Editing a minibinder against cytochrome c oxidase assembly factor 7

The target is cytochrome c oxidase assembly factor 7.

Target sequence: MKRKSEKQTEKRHTHWKIGGLAQDLKAASSCFLMACEKPGKKSVEACHNVGLLAHDGQVNEDGQPDLGKARDYYTRACDGNYASSCFNLSAMFLQGAPGVPKDMGLACEYSMKACDLGHVWACANASRMYKMGDGVDKDEAKAEMLKNRAQQLHKEQQKSVQPLTFG

Starting binder: RKELIKELADFVESADPKYEGSTKNGDSGLSASEFASAFFFKFLSLEPSPEDVIRLFKLYRKFSRKNLSLEEIIEAIEEFVEELAE

Structure prediction before any mutation:
Amino acid sequence: MKRKSEKQTEKRHTHWKIGGLAQDLKAASSCFLMACEKPGKKSVEACHNVGLLAHDGQVNEDGQPDLGKARDYYTRACDGNYASSCFNLSAMFLQGAPGVPKDMGLACEYSMKACDLGHVWACANASRMYKMGDGVDKDEAKAEMLKNRAQQLHKEQQKSVQPLTFG
Amino acid sequence: RKELIKELADFVESADPKYEGSTKNGDSGLSASEFASAFFFKFLSLEPSPEDVIRLFKLYRKFSRKNLSLEEIIEAIEEFVEELAE
């Protein structure tokens, strides 16, 4: 039997969470920005998180995504070899948007970099791009090599007890 | 395209009972992220069009939020597959 207090607590928690979440995200964004400006390897994850928050839009004044800011901070993190930022850049160039013109060649390049850094889905996407000729000349041998790498990385992640990262 | 959608639907249906209803000793240890990762890997291996890959990227961003339950991920993936059938 679920108690009335559990439902009331969950409802108050959700309301508090919504109102407090926006302020917490703005504070987190400020902290990530400060860490992103520092030299070192820890700064690349912070830069990636600044990009994520700009891409989501909840911390922005108008509540809309800032794709230019997201691109800039993902680029910084990808230059620092943060694989998820490279994959997010690949997705942005594949779709295209104002300020981030569609560029299938760059999409492939960023998927290839993310793949080299161990990103399973980036390897699978790069394999698809070379097999189909999406923004690159078809290359069946490279597509097969990338497919095999994705399969190997997938197996290695399933053996690990560490959680997979979506971000 | 219809074959791709059918393979994805079959994948989700076969995994759903396995993850929720057929768990025995410790097999319930498969995480929601592991199921989602297996789906993304399967989807990309079927050589989807660029437009369908963009749809997958939107789903991927939805999963970047923490603490989604396995049920929530399965439901989102089922909705995704239904939208592909459109």

Every structure and outcome here is a computed prediction, not something measured in a lab.

The first variant is S37T. In the starting binder, S37 in helix 2 hydrogen bonds to the target's W121 and rests against it. Predicted affinity is essentially unchanged, so the starting design remains the parent. Threonine keeps both interactions and also reaches the target's H154, while the pose shifts and a few contacts form elsewhere. Keeping the hydroxyl probably explains why the swap is tolerated.

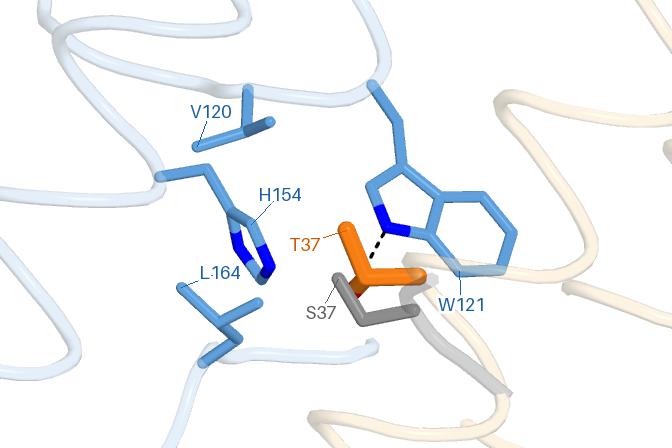
S37T near the target's W121 and H154, with the old side chain in gray, the new one in orange and target residues in blue. In every panel, a dashed line is a polar contact in that particular model; a bond that most other predictions lack is treated as absent in the text.

Next is E34Y+A38L+F57M. In helix 2, E34 and A38 only graze the target's L164 and H154, respectively, while F57 in helix 3 lies against its F87, A91 and L94. Predicted affinity falls, and there is no reliable pose to inspect. Losing a ring from that hydrophobic patch is a plausible cause, but the three edits can't be separated.

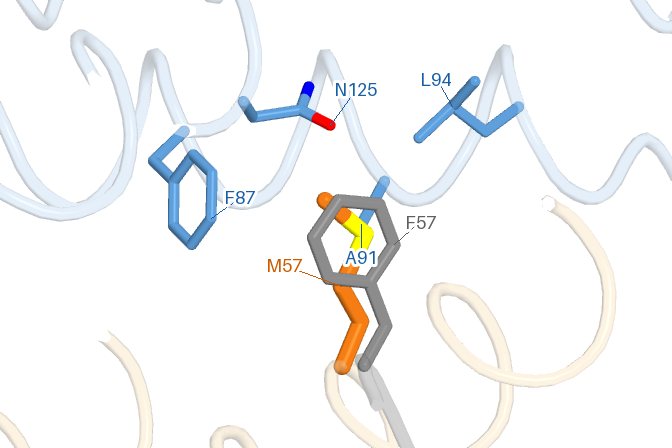
The F57M edit beside the target's F87, A91 and L94.

F41V changes a helix 2 phenylalanine that sits on the target's A150 and Q151. This is expected to reduce affinity. The placement becomes uncertain, perhaps because valine is too short to cover the same surface.

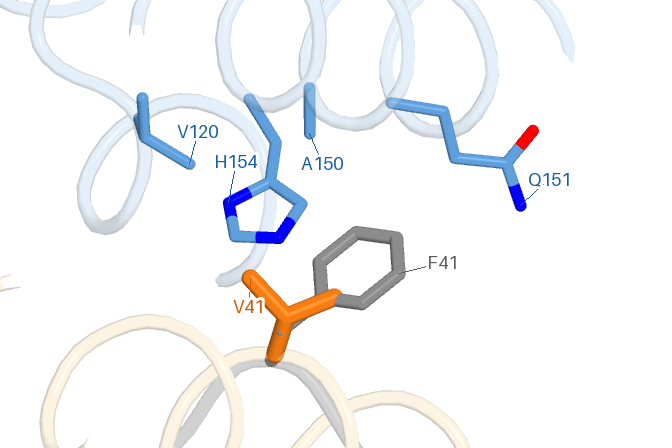
F41V with the target's V120, A150, Q151 and H154.

S28K alters a loop serine that has no consistent contact with the target. Predicted affinity rises, and this variant becomes the parent. The lysine makes no consistent contact either, but other binder residues adjust. S37 gains the target's L164, F41 gains its V120, and S33 stops resting on its F166. The hydrogen bond from the binder's Y60 moves from the target's F166 backbone to that of G167. The effect seems indirect, and the contacts don't reveal its cause.

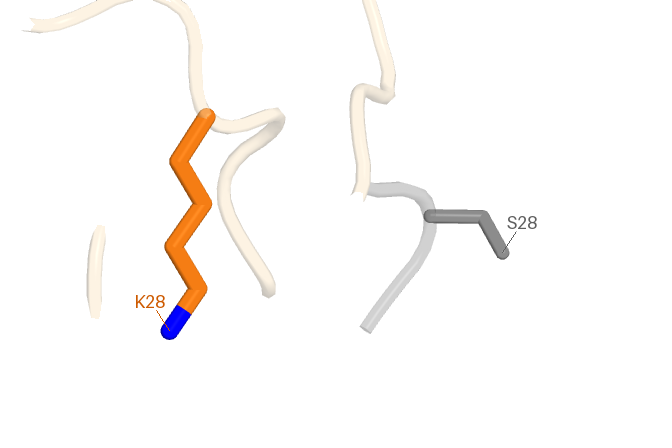
S28K with the old binder overlaid on the new pose and no target residue near enough to draw.

On this parent, F40H replaces a helix 2 ring that presses against the target's W121 and F166. The result is a steep drop in predicted affinity, with no dependable pose. Histidine is smaller and more polar, so it is probably a poor partner for those two aromatic side chains.

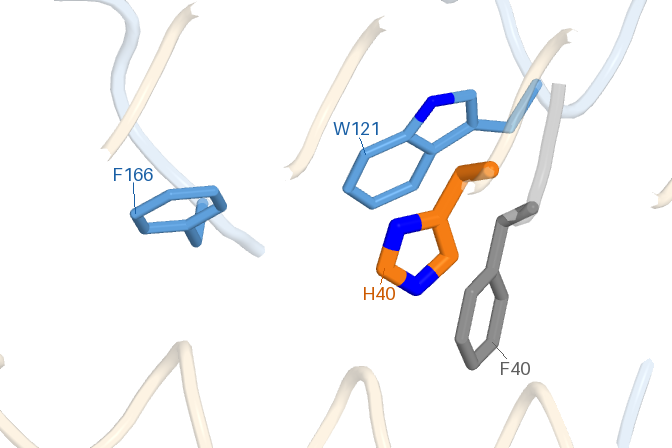
F40H next to the target's W121 and F166.

F41N edits a binder residue that now touches the target's V120, A124, A150, Q151 and H154. Predicted affinity falls sharply, and the binder can't be placed with confidence. Asparagine, like valine, lacks phenylalanine's reach, and it also brings a polar amide to a partly nonpolar surface.

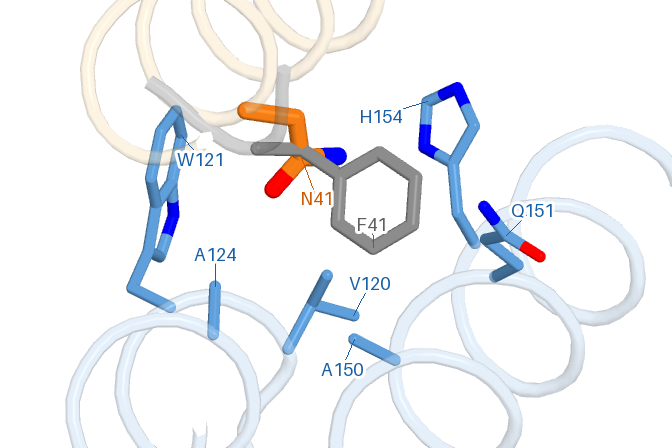
F41N among the target's V120, A124, A150, Q151 and H154.

F57V swaps the binder's ring that covers the target's F87, A91 and L94. This is expected to reduce affinity greatly, and no trustworthy pose emerges. Valine is still hydrophobic, so the patch seems to need size and shape as well. Its branched side chain also suits a helix less well.

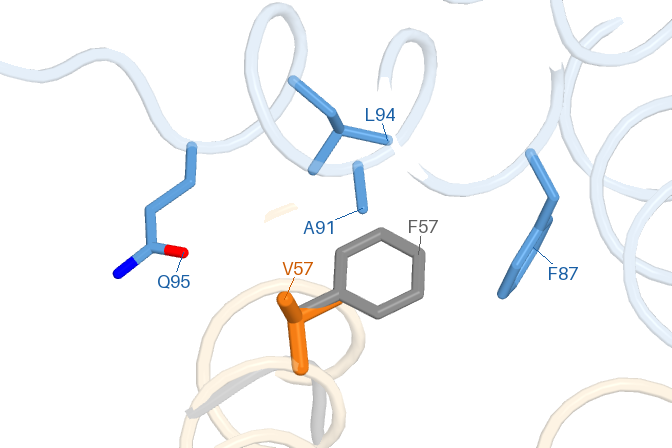
F57V overlaid on the parent's pose, near the target's F87, A91 and L94.

E47R+S49E+F57L combines two loop edits with another at F57. The binder's E47 forms a salt bridge with the target's K131, S49 brushes its R128 and M132, and F57 sits on the same hydrophobic patch as before. Predicted affinity drops a long way, leaving the pose unresolved. Arginine would put a positive charge beside the target's lysine, and leucine removes the ring, so either or both could be responsible.

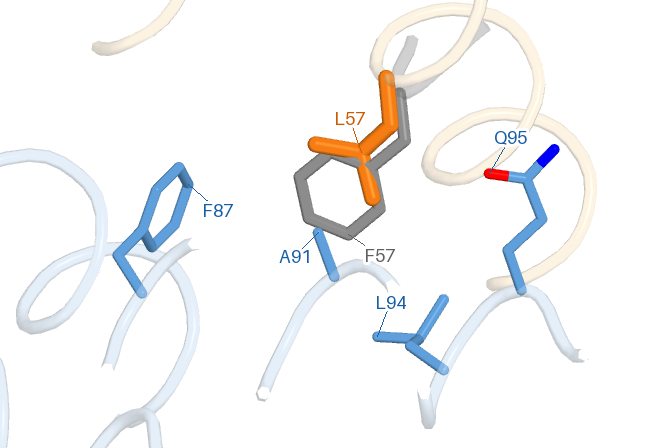
The F57L edit overlaid on the parent's pose, with the target's F87, A91 and L94.

R61H changes a helix 3 arginine that leans on the target's H55. Here predicted affinity falls, without a reliable pose. Histidine may be too short and polar to replace the contact offered by arginine's long side chain.

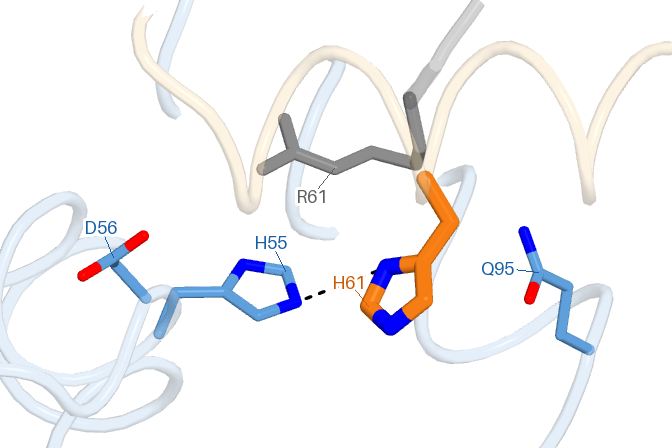
R61H near the target's H55, D56 and Q95.

In F40W+S49A+F63L, the binder's F40 starts out against the target's W121 and F166, S49 skims its R128 and M132, and F63 in helix 3 also touches its F166. The combination is expected to reduce affinity severely, and its placement is uncertain. Two rings around the target's F166 change at once, which may disturb the fit, though no single edit can be blamed from this variant.

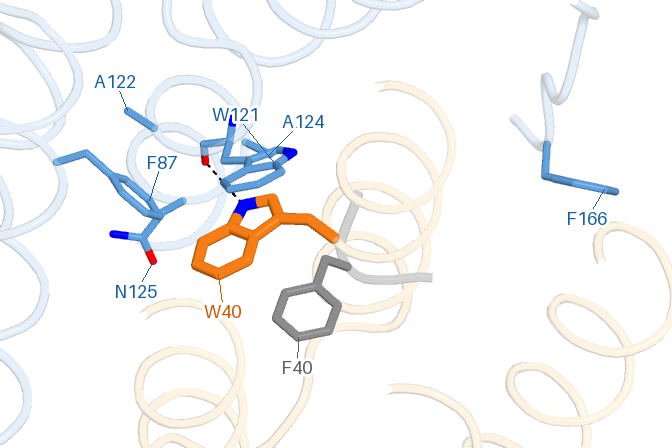
The F40W edit with the target's F87, W121 and F166.

F40S+E47K+S49V involves the binder's ring on the target's W121 and F166, its salt bridge to the target's K131, and its light touch on the target's R128 and M132. Predicted affinity again falls steeply, and no pose can be trusted. Serine would leave the aromatic site largely empty, while lysine would face a like charge. Their shares of the loss are unknown.

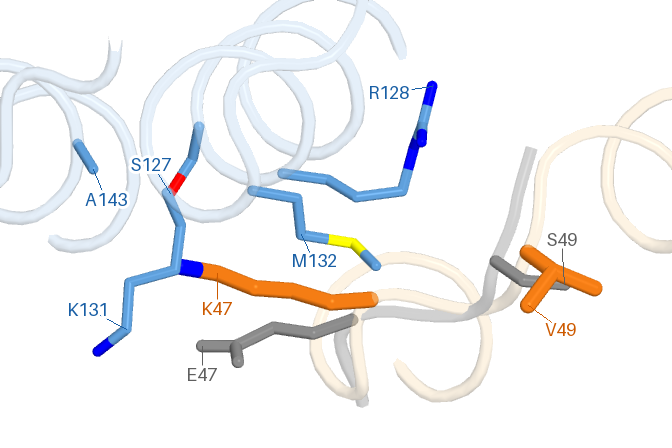
E47K and S49V overlaid on the parent's pose, near the target's R128, K131 and M132.

F40W alone enlarges the ring that meets the target's W121 and F166. A large loss of predicted affinity follows, with no settled pose, so this edit is damaging even without S49A and F63L. Tryptophan is probably too bulky. Taken with the histidine result, that suggests a site that needs a nonpolar ring of just the right size.

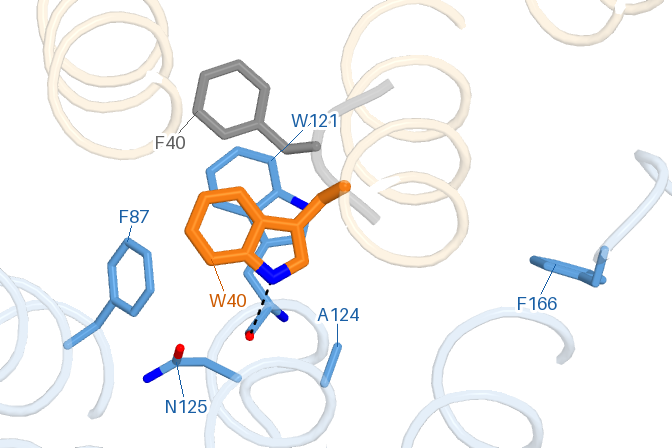
F40W beside the target's W121, A124, N125 and F166.

R61F returns to the binder's arginine on the target's H55. It is expected to enhance affinity, and the variant becomes the parent, carrying S28K with it. Phenylalanine keeps the H55 contact and adds the target's N88, A91 and M92, while the binder's F57 picks up the target's Q95. A broad nonpolar ring probably covers this surface better than either arginine or histidine.

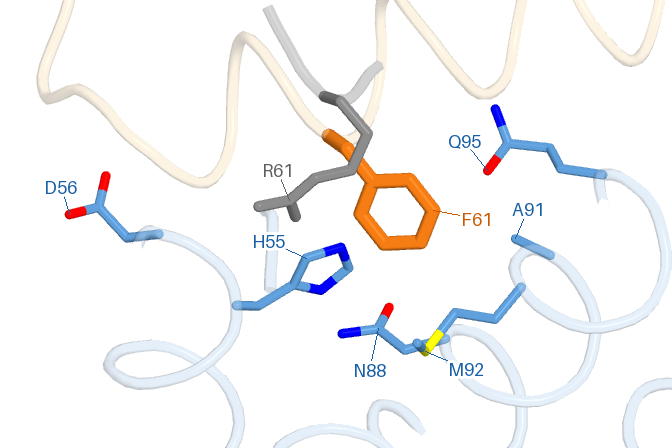
R61F with the target's H55, N88, A91 and M92.

L30I+S33D+F61H is made on that parent. The binder's L30, in a loop, has no consistent target contact. S33 in helix 2 hydrogen bonds to the backbone of the target's L164, and F61 lies on its H55, N88, A91 and M92. Predicted affinity falls heavily, and the pose is uncertain. The loss fits the earlier result for histidine at 61, but aspartate could also disrupt the backbone hydrogen bond, so the cause isn't isolated.

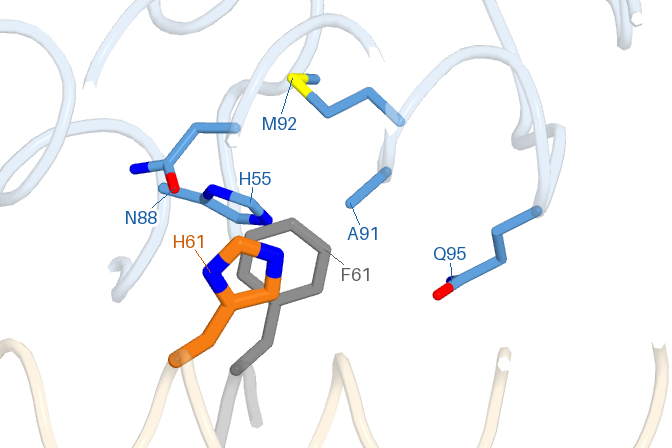
The F61H edit near the target's H55, N88, A91 and M92.

In E47Y+P50S+A76E, the binder's E47 rests against the target's K131, though in this parent it shows no salt bridge. P50 in helix 3 touches the target's D134, and A76 in helix 4 has no consistent contact. Predicted affinity rises, and all three edits are kept. Y47 hydrogen bonds to the target's S127 and lies along its S127, R128 and K131. S50 makes only glancing contacts, and E76 has no steady partner. The binder's P48 gains a backbone hydrogen bond to the target's R128, while F57 loses the target's Q95. Tyrosine plausibly helps by laying its ring against the long arginine and lysine side chains, but it was never tried alone.

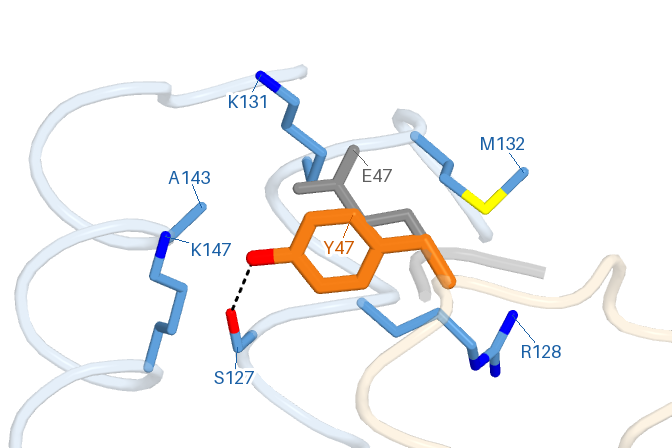
The E47Y edit with the target's S127, R128 and K131.

The best design overall is S28K+E47Y+P50S+R61F+A76E. It has a confidently modelled interface and much higher predicted affinity than the start.

Final binder: RKELIKELADFVESADPKYEGSTKNGDKGLSASEFASAFFFKFLSLYPSSEDVIRLFKLYFKFSRKNLSLEEIIEEIEEFVEELAE

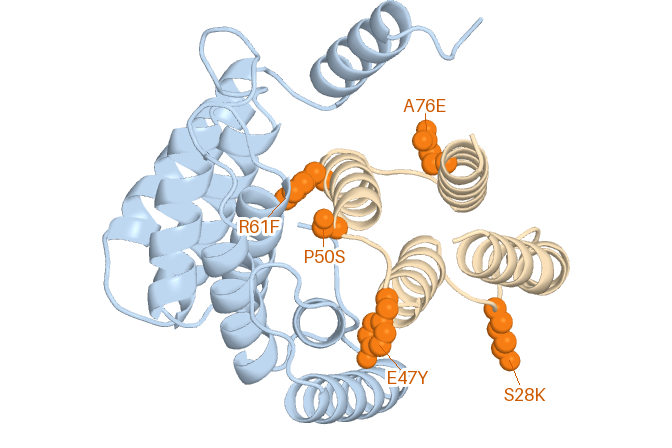
The final complex, with the target in pale blue, the binder in pale orange and side chains that differ from the start as orange spheres.

For this target, the predictions favor an interface built on phenylalanines in helices 2 and 3. The binder's F40 meets the target's W121 and F166, F41 covers its V120, A150, Q151 and H154, F57 sits on its F87, A91 and L94, and F61 lies against its H55, N88 and A91. Around these, the binder's A36, Y60, F63 and S64 surround the target's F166, while L44, V53 and I54 add nonpolar contact, though none of these was edited alone.

The predictions also accept serine or threonine at binder position 37, beside the target's W121. They favor lysine at 28, for unclear reasons, and tyrosine at 47 in the company of S50 and E76. They argue against smaller side chains at 41 and 57, histidine at 40 or 61, and tryptophan at 40. A positive charge at 47, facing the target's K131, also looks best avoided, although that evidence comes only from combined edits.